# Designing an antibody Fv against a Paenibacillus helix-turn-helix protein

The target is a helix-turn-helix domain-containing protein from Paenibacillus.

Target sequence: MDFNEYTLHCKLDNILKEHGISVLKLSKEIGHRRTTIMELMHNTTMEKKKISAALIMKLCLYFDLSHNDLFEVRRKV

Starting heavy and light chains, each numbered sequentially: VH: QVQLQQSGAELVKPGASVKLSCKASGYLFSSSFVHWVKQRPGQGLEWIGEIITRMGVVNYNQIFEGKATLTVDKSSTTAYLQLSSLTSEDSAVYYCARVPISTPDKEYWGQGTSVTVSS VL: DIVMTQSPSSLTVTAGEKVTMTCKSSQSLYDSNVEKNMLTWYQQIPGQPPKLLIYWGSKRASGVPDRFTGSGSGTDFTLTISSVQAEDLAVYYCQNTVNLSFTFGVGTKLELK

Structure prediction before any mutation:
């Protein structure tokens, strides 16, 4: 298996759009910087990104999600 | 079937406090926003604030900061609005509305609680 | 705070007529990150709690008849009732839901002749 053929994809962009919840509202309500939320929404720098366990927990609690609803492994195009 | 049952009418004196309740039935205490709305007799709607039921995080309308306190008891599936230092301007009907975070089109409202502040 | 201005303050029409009412906001209600107009319409029948009609500017809530249409974007929004029926006698409110500002308009009262 070549791990470089895969990437971690965050589904937060689609979740925010489906729920109609703004970045500002989410940022204030979970107590996390807007910049980090925007990076997750756009999946920027995912190969090098360090995602805190606390942030994952907050997002899952906020949206009533499991980690599988928030992330998935994808094959690179 | 989800229903929001609000507590009964209140007749209270100026300067007192009152705590209004909004109970969800039908076993639907998922993560949601519970909004509170004030309507004075013959007037429009005024947003008081919201509370996120799973996290207990509250956002207030600035006008109601210091007047209103929103809380939730997860074990009883009940949201609360406490109003302090009551004046005649607090005489109104108070509504709760629940909006599930996952289904924003599934909004449900309680029947309203009348608060009358008189000397 | 975002100011919501509704007009007219009241309307009197005959059953079957087309009705339009407007809601204007002091700031754009469009959120580019979620790609939605954060504007909600409510119906309040006398003696009842408000009922959700339209969310995100144009999407009908579940169970709302097709005669209700929300349109517009940014700062200018319209609620249209294509053929008014007797049960539509109510006050209609718009509300912004941009970020953490949840201001209501003062409402438009719909009456039938």
């Amino acid at each position: 298996m070549d791990f470089n053929e895969y990437t971690l994809h965050c589904k937060l962009d689609n979740i925010l759009k489906e729920h109609g919840i703004s970045v500002l509202k989410l940022s204030k309500e979970i107590g996390h910087r807007r910049t980090t939320i925007m990076e997750l929404m756009h999946n920027t720098t995912m190969e090098k990104k360090k995602i805190s366990a606390a942030l994952i927990m907050k997002l899952c609690l906020y949206f009533d999600l499991s980690h599988n609803d928030l992330f998935e492994v994808r094959r690179k195009v | 079937q989800v229903q929001l049952q609000q507590s009964g009418a209140e007749l209270v004196k100026p300067g007192a406090s009152v705590k209004l309740s909004c109970k969800a039935s039908g076993y639907l205490f998922s993560s949601s926003f519970v909004h509170w709305v004030k309507q004075r007799p013959g007037q429009g709607l005024e947003w008081i604030g919201e509370i996120i039921t799973r996290m207990g995080v509250v956002n207030y309308n600035q006008i109601f900061e210091g007047k209103a306190t929103l809380t939730v008891d997860k074990s009883s599936t009940t949201a609360y609005l406490q109003l302090s230092s009551l004046t005649s301007e607090d005489s109104a009907v108070y509504y709760c509305a629940r909006v599930p975070i996952s289904t924003p089109d599934k909004e449900y409202w309680g029947q309203g609680t009348s608060v009358t502040v008189s000397s | 705070d975002i100011v919501m201005t509704q007009s007219p303050s009241s309307l009197t029409v005959t059953a079957g007529e087309k009705v339009t009412m407007t809601c204007k906001s002091s700031q754009s209600l469009y959120d580019s990150n979620v790609e939605k107009n954060m504007l909600t319409w409510y119906q309040q029948i006398p003696g009842q709690p408000p009922k959700l009609l339209i969310y995100w500017g144009s999407k009908r809530a579940s169970g709302v008849p097709d005669r209700f249409t929300g349109s517009g974007s940014g700062t200018d929004f319209t609620l249209t009732i294509s053929s008014v029926q007797a049960e539509d006698l109510a006050v209609y409110y718009c509300q912004n839901t941009v970020n953490l500002s949840f201001t209501f308009g003062v409402g438009t009262k719909l009456e039938l002749k």

All structures and effects on binding here are computed predictions, not measurements.

## Variant 1

Problem: Would histidine in place of heavy Ile52 and lysine in place of heavy Arg54 hurt the binder's grip?

Solution: No, the predicted grip improves, and this variant becomes the parent. Heavy His52 gives up isoleucine's contact with target Glu29, but stays against target Tyr62 and hydrogen-bonds to its backbone. Heavy Lys54 preserves the salt bridge to target Asp64. The added bond may explain the gain, though neither mutation is tested alone.

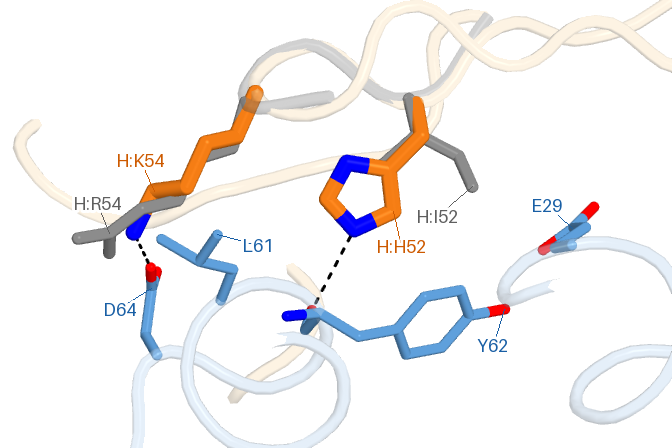
Heavy His52 and Lys54 near target Glu29, Tyr62 and Asp64, with old side chains gray, new ones orange and target residues blue. In every panel, a dashed line is a polar contact in that particular model; the text goes by what most predictions agree on, which may be fewer bonds.

## Variant 2

Problem: Is binding predicted to strengthen with aspartate in place of heavy Ser102, alanine in place of light Val34 and arginine in place of light Glu35?

Solution: No, it is predicted to be far weaker. In the parent, light Val34 rests against target Leu16 and Lys17, and light Glu35 pairs with that lysine. Shrinking one and reversing the other's charge could spoil this patch, but the variant cannot be placed reliably.

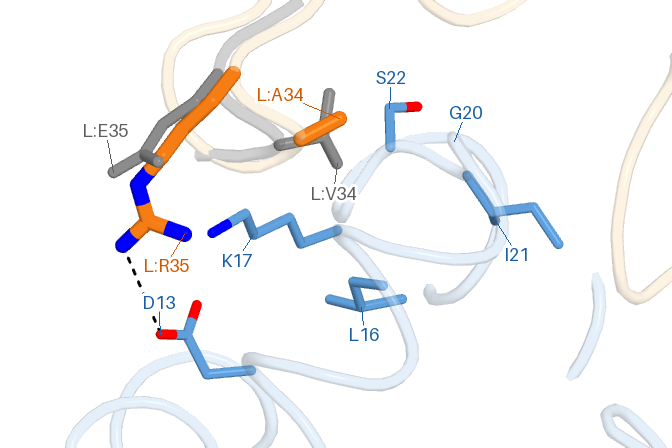
Light Ala34 and Arg35 with target Leu16 and Lys17.

## Variant 3

Problem: Assess whether alanine in place of heavy Ser30, tyrosine in place of heavy Ser31 and lysine in place of heavy Met55 damage binding.

Solution: They do; predicted binding suffers badly. The parent's heavy Ser31 hydrogen-bonds to target Asp64, while heavy Met55 lies against target Tyr62. Bulk at the first site or charge at the second may be unwelcome, though no dependable pose emerges to tell us.

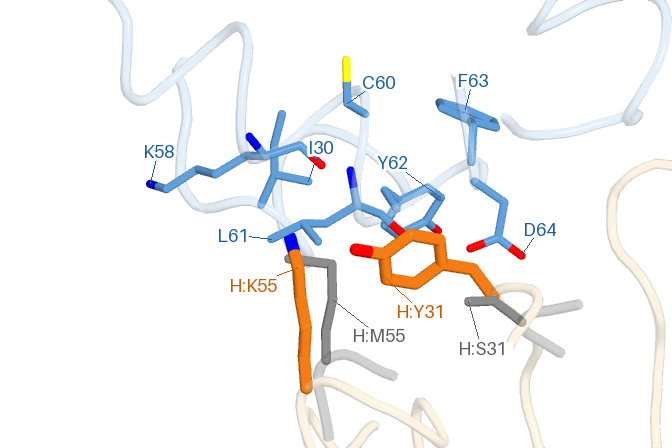
Heavy Tyr31 and Lys55, overlaid on the parent's pose, with target Leu61, Tyr62 and Asp64.

## Variant 4

Problem: Would you expect tyrosine in place of heavy Phe33, threonine in place of heavy Val58 and isoleucine in place of light Val34 to destabilise the complex?

Solution: No, the modelled complex is stabilised, and all three carry forward. Heavy Tyr33 leaves target Ile21 but gains hydrogen bonds to target Glu29 and Tyr62. The larger light Ile34 extends valine's packing to target Gly20 and Ile21. Either could help, despite hydrogen bonds lost elsewhere; heavy Thr58 makes no lasting contact.

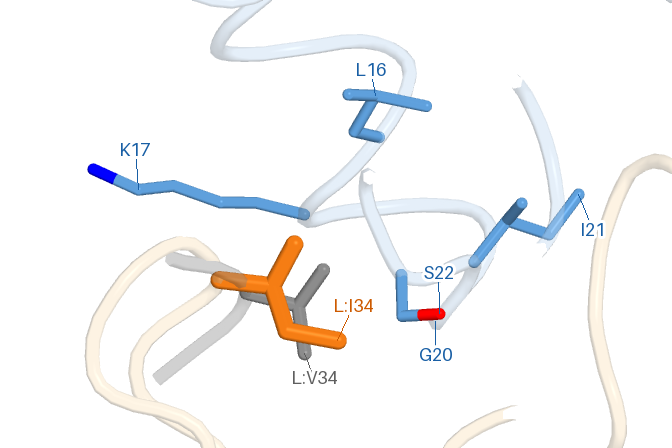
Light Ile34 with target Leu16, Lys17, Gly20 and Ile21.

## Variant 5

Problem: True or false: alanine in place of heavy Ser30, lysine in place of heavy Ser102 and threonine in place of light Asn99 would favor binding.

Solution: False; predicted binding is about the same, so the parent stays. In CDR-H3, heavy Lys102 reaches target His19 and Asp64, where serine only grazed the surface. Light Thr99 loses asparagine's hydrogen bond to target Ser22 and contact with target Leu24. Gains and losses may cancel.

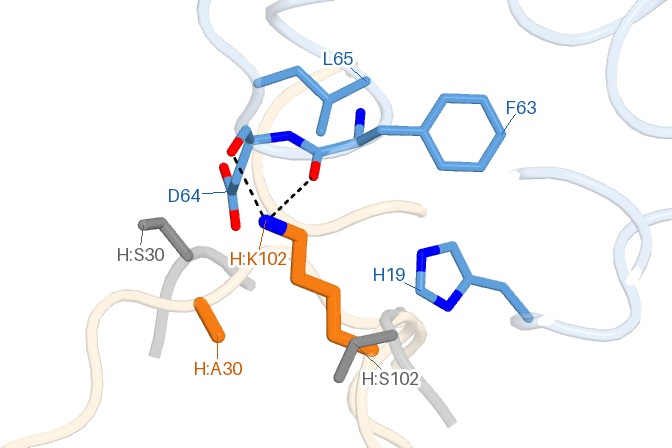
Heavy Ala30 and Lys102 with target His19, Phe63 and Asp64.

## Variant 6

Problem: With alanine in place of heavy Ser30, lysine in place of heavy Ser102 and phenylalanine in place of light Val98, does the antibody bind more or less avidly?

Solution: More avidly, by prediction, making this the parent. Heavy Lys102 again lies along target His19 and Asp64, bonding to the latter's backbone, and heavy Ser31 gains bonds to the target backbone. Heavy Ala30 only brushes target Asp64. Light Phe98, like valine, has no persistent contact, so the advantage over variant 5 could be indirect or come from keeping light Asn99.

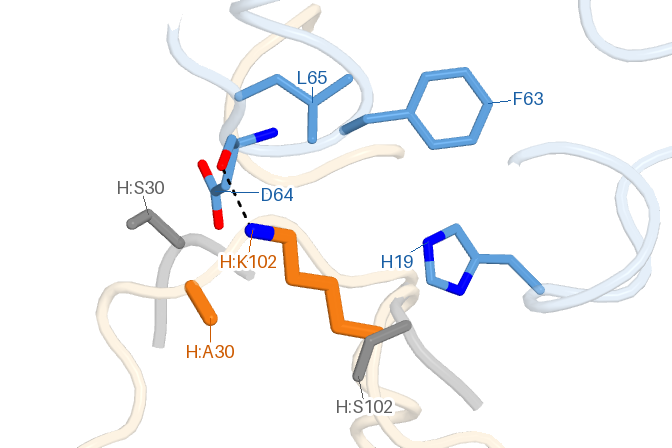
Heavy Ala30 and Lys102 beside target His19 and Asp64.

## Variant 7

Problem: Would glycine in place of heavy Ile101, methionine in place of heavy Lys102 and serine in place of light Asn99 hurt the grip?

Solution: Yes, predicted binding weakens. Glycine removes the side chain that packed against target His19, Tyr62 and Phe63. Methionine finds some neighbouring contacts but loses the bond to target Asp64, and light Ser99 disengages. Any of these losses could contribute.

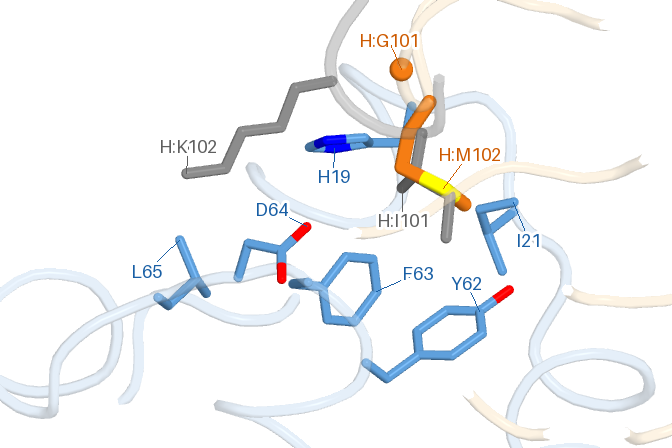
Heavy Gly101 and Met102 with target His19, Ile21, Tyr62 and Phe63.

## Variant 8

Problem: Is a variant with phenylalanine in place of heavy Tyr33 and leucine in place of heavy Met55 predicted to bind more strongly?

Solution: No, the prediction is weaker binding. Phenylalanine keeps an aromatic ring against target Lys25 but lacks the hydroxyl for bonding to target Glu29 and Tyr62. Leucine loses methionine's reach to target Ile30 and Lys58. The missing hydroxyl is a plausible cause, though not an isolated one.

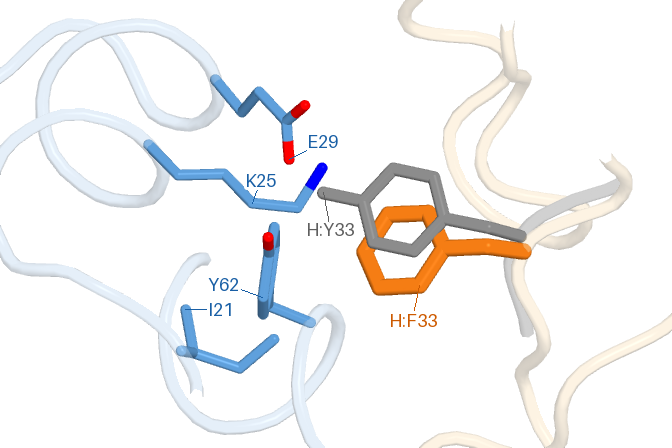
Heavy Phe33 with target Ile21, Lys25, Glu29 and Tyr62.

## Variant 9

Problem: Assess whether leucines in place of heavy Tyr33 and Met55, with glycine in place of light Asn99, damage binding.

Solution: They do; computed binding suffers. Heavy Leu33 merely skims target Lys25, Glu29 and Tyr62, which tyrosine engaged closely. Heavy Leu55 again covers less surface, and light Gly99 loses the bond to target Ser22. The thinner interface probably accounts for the decline.

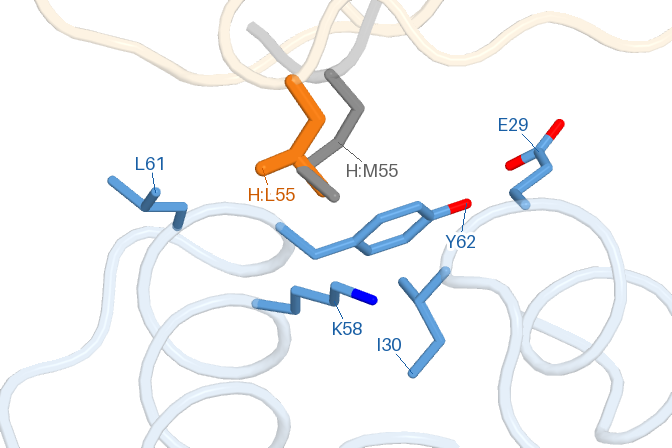
Heavy Leu55 with target Ile30, Lys58, Leu61 and Tyr62.

## Variant 10

Problem: Would you expect arginine in place of heavy Tyr33 and serine in place of heavy Ile101 to destabilise the complex?

Solution: Yes, the modelled complex is greatly destabilised. Arginine forms a salt bridge with target Glu29 but also sits beside the positive target Lys25, so repulsion may offset attraction. Serine bonds through its backbone to target His19, yet surrenders isoleucine's hydrophobic packing.

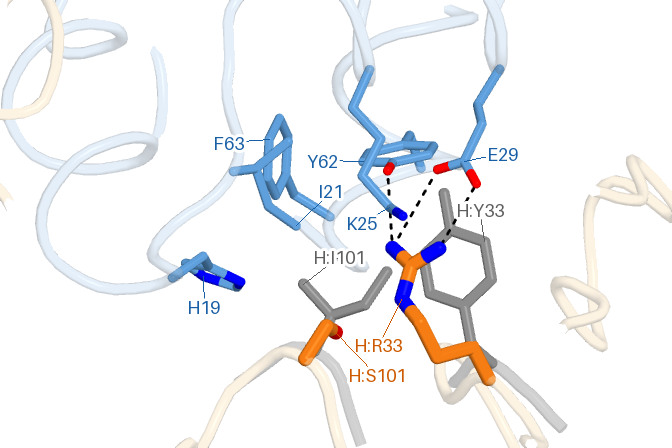
Heavy Arg33 and Ser101 with target His19, Lys25, Glu29 and Tyr62.

## Variant 11

Problem: With leucine in place of heavy Met55 and serines in place of heavy Val57 and light Asn99, does the antibody bind more or less avidly?

Solution: More avidly, the prediction suggests, and this becomes the parent. In CDR-H2, heavy Ser57 hydrogen-bonds to target Glu29, which valine only leaned against, and heavy Asn59 gains bonds to target Lys28 and Glu29. Polar partners for that carboxylate plausibly outweigh the contacts lost with heavy Met55 and light Asn99; evidently neither residue is essential.

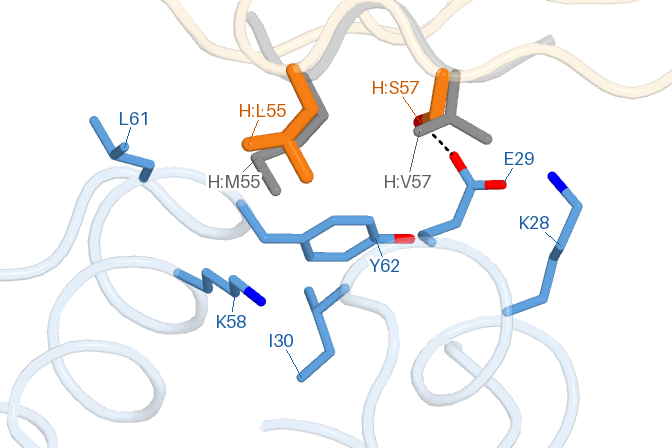
Heavy Leu55 and Ser57 with target Lys28, Glu29 and Tyr62.

## Variant 12

Problem: True or false: tyrosine in place of heavy Ser31, tryptophan in place of heavy Ser57 and aspartate in place of light Asn33 would favor binding.

Solution: False; they are predicted to disfavor it strongly. Light Asp33 gains a salt bridge to target Arg34, but heavy Trp57 loses the bond to target Glu29, and heavy Tyr31 the bond to target Leu61's backbone. Heavy His52 and Lys54 also lose polar contacts, suggesting that the bulky rings disturb their neighbours.

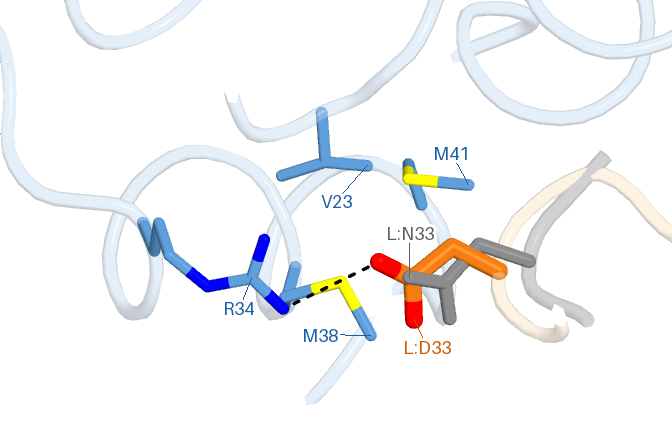
Light Asp33 with target Val23, Arg34 and Met38.

## Variant 13

Problem: Would threonine in place of heavy Leu28, alanine in place of heavy Ser32 and aspartate in place of heavy Gly56 hurt the grip?

Solution: No, binding is expected to hold steady. None of these loop positions consistently touches the target before or after mutation, which probably explains the indifference. The parent is retained.

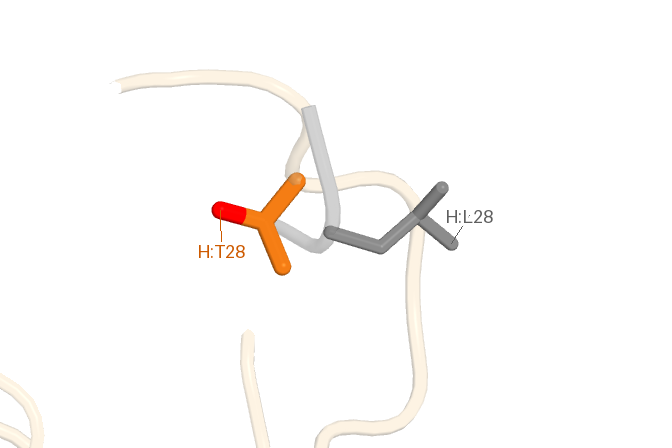
Heavy Thr28, with no target residue near enough to draw.

## Variant 14

Problem: Are glutamines in place of heavy Thr103 and light Asn37 predicted to strengthen binding?

Solution: No, predicted binding is comparable, and the parent stays. Neither position engages the target steadily, with either side chain. Heavy Ile101 picks up contact with target Ile21, without evident benefit.

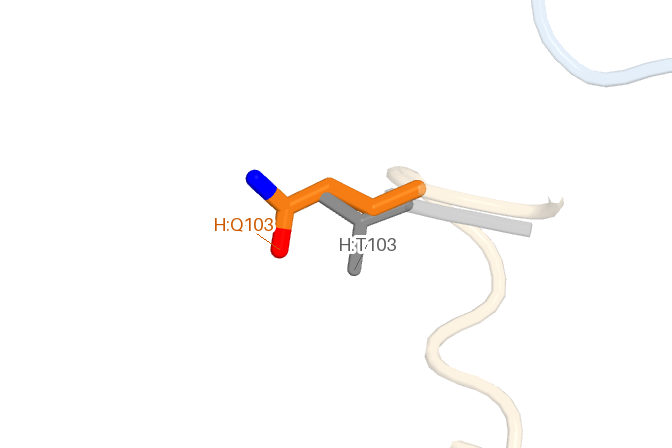
Heavy Gln103, with no target residue within drawing range.

## Variant 15

Problem: Assess whether phenylalanine in place of heavy Tyr33, isoleucine in place of heavy His52 and serine in place of heavy Lys102 damage binding.

Solution: They do; modelled binding suffers. Restoring the starting residues removes these positions' hydrogen bonds to target Glu29, Tyr62 and Asp64. Packing against target Tyr62 survives, which suggests that nonpolar contact alone serves this surface less well.

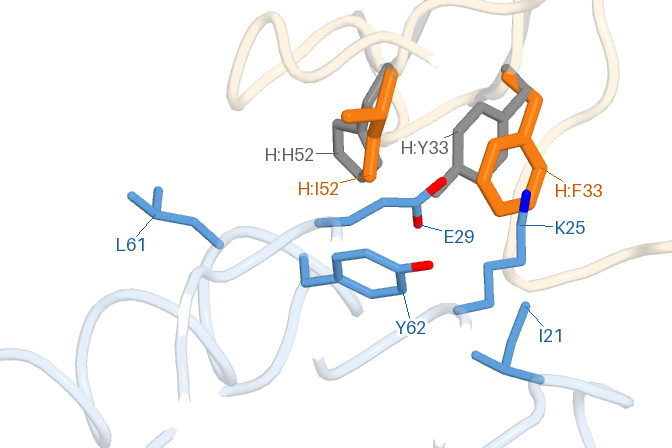
Heavy Phe33 and Ile52 with target Lys25, Glu29 and Tyr62.

## Variant 16

Problem: Would you expect isoleucine in place of heavy Tyr33, asparagine in place of light Ile34 and phenylalanine in place of light Leu100 to destabilise the complex?

Solution: Yes, predicted stability falls sharply. Heavy Ile33 scarcely reaches target Tyr62. Light Asn34 bonds to target Gly20's backbone but abandons target Leu16, Lys17 and Ile21. Light Phe100 keeps leucine's partners, making the other two mutations likelier causes.

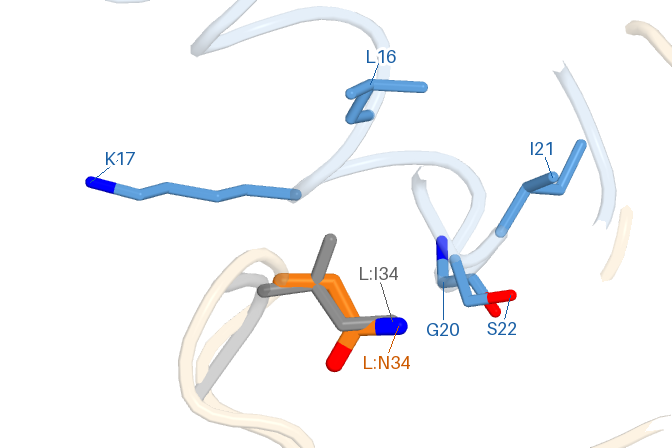
Light Asn34 with target Leu16, Lys17, Gly20 and Ile21.

## Variant 17

Problem: With leucine in place of heavy Tyr33, alanine in place of heavy Glu107 and threonine in place of light Ser99, does the antibody bind more or less avidly?

Solution: Less avidly, by prediction. Leucine retains contact with target Lys25 but loses tyrosine's bonds to target Glu29 and Tyr62. The other positions have no regular target partners before or after, pointing to the lost tyrosine as the probable cause.

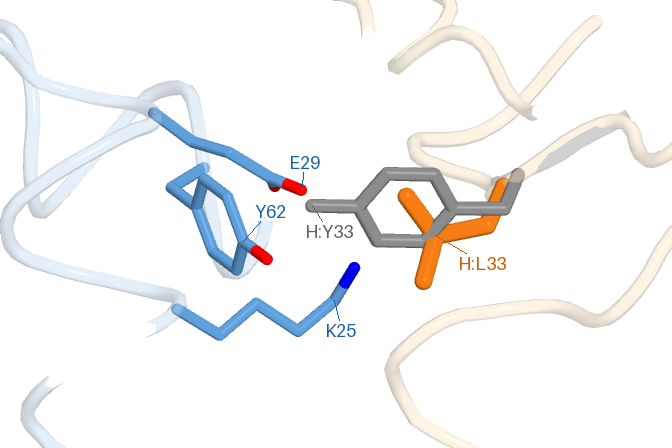
Heavy Leu33 with target Lys25, Glu29 and Tyr62.

## What this target wants

Variant 11 is the best design, with far better predicted binding than the start and a confidently modelled interface. It accumulates the mutations of variants 1, 4, 6 and 11.

Final sequences: VH: QVQLQQSGAELVKPGASVKLSCKASGYLFASSYVHWVKQRPGQGLEWIGEIHTKLGSTNYNQIFEGKATLTVDKSSTTAYLQLSSLTSEDSAVYYCARVPIKTPDKEYWGQGTSVTVSS VL: DIVMTQSPSSLTVTAGEKVTMTCKSSQSLYDSNIEKNMLTWYQQIPGQPPKLLIYWGSKRASGVPDRFTGSGSGTDFTLTISSVQAEDLAVYYCQNTFSLSFTFGVGTKLELK

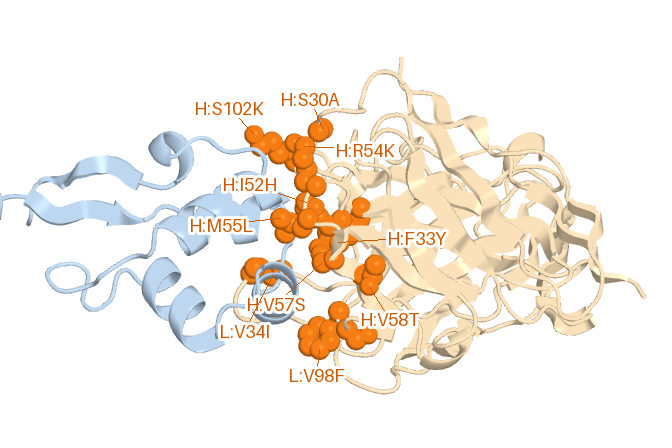
The final complex, with the target pale blue, the binder pale orange and side chains that differ from the start as orange spheres.

The predictions favor packing combined with hydrogen bonds around target Glu29, Tyr62 and Asp64. Heavy Tyr33 is the clearest example: every variant replacing it fares worse, although each carries other mutations. Around it, the favored design has small polar residues at heavy 31, 57 and 59, histidine at heavy 52, and long positive side chains at heavy 54 and 102 beside target Asp64.

Hydrophobic side chains appear useful at heavy 101, against target Tyr62 and Phe63, and at light 34, against target Leu16 and Ile21. Acidic heavy Glu50 and light Glu35 pair with target Lys25 and Lys17, respectively.

Judging from these combined mutations, the predictions discourage bulky rings at heavy 31 and 57, shrinking heavy 101, small or polar residues at light 34, and positive charges facing target Lys17 or Lys25.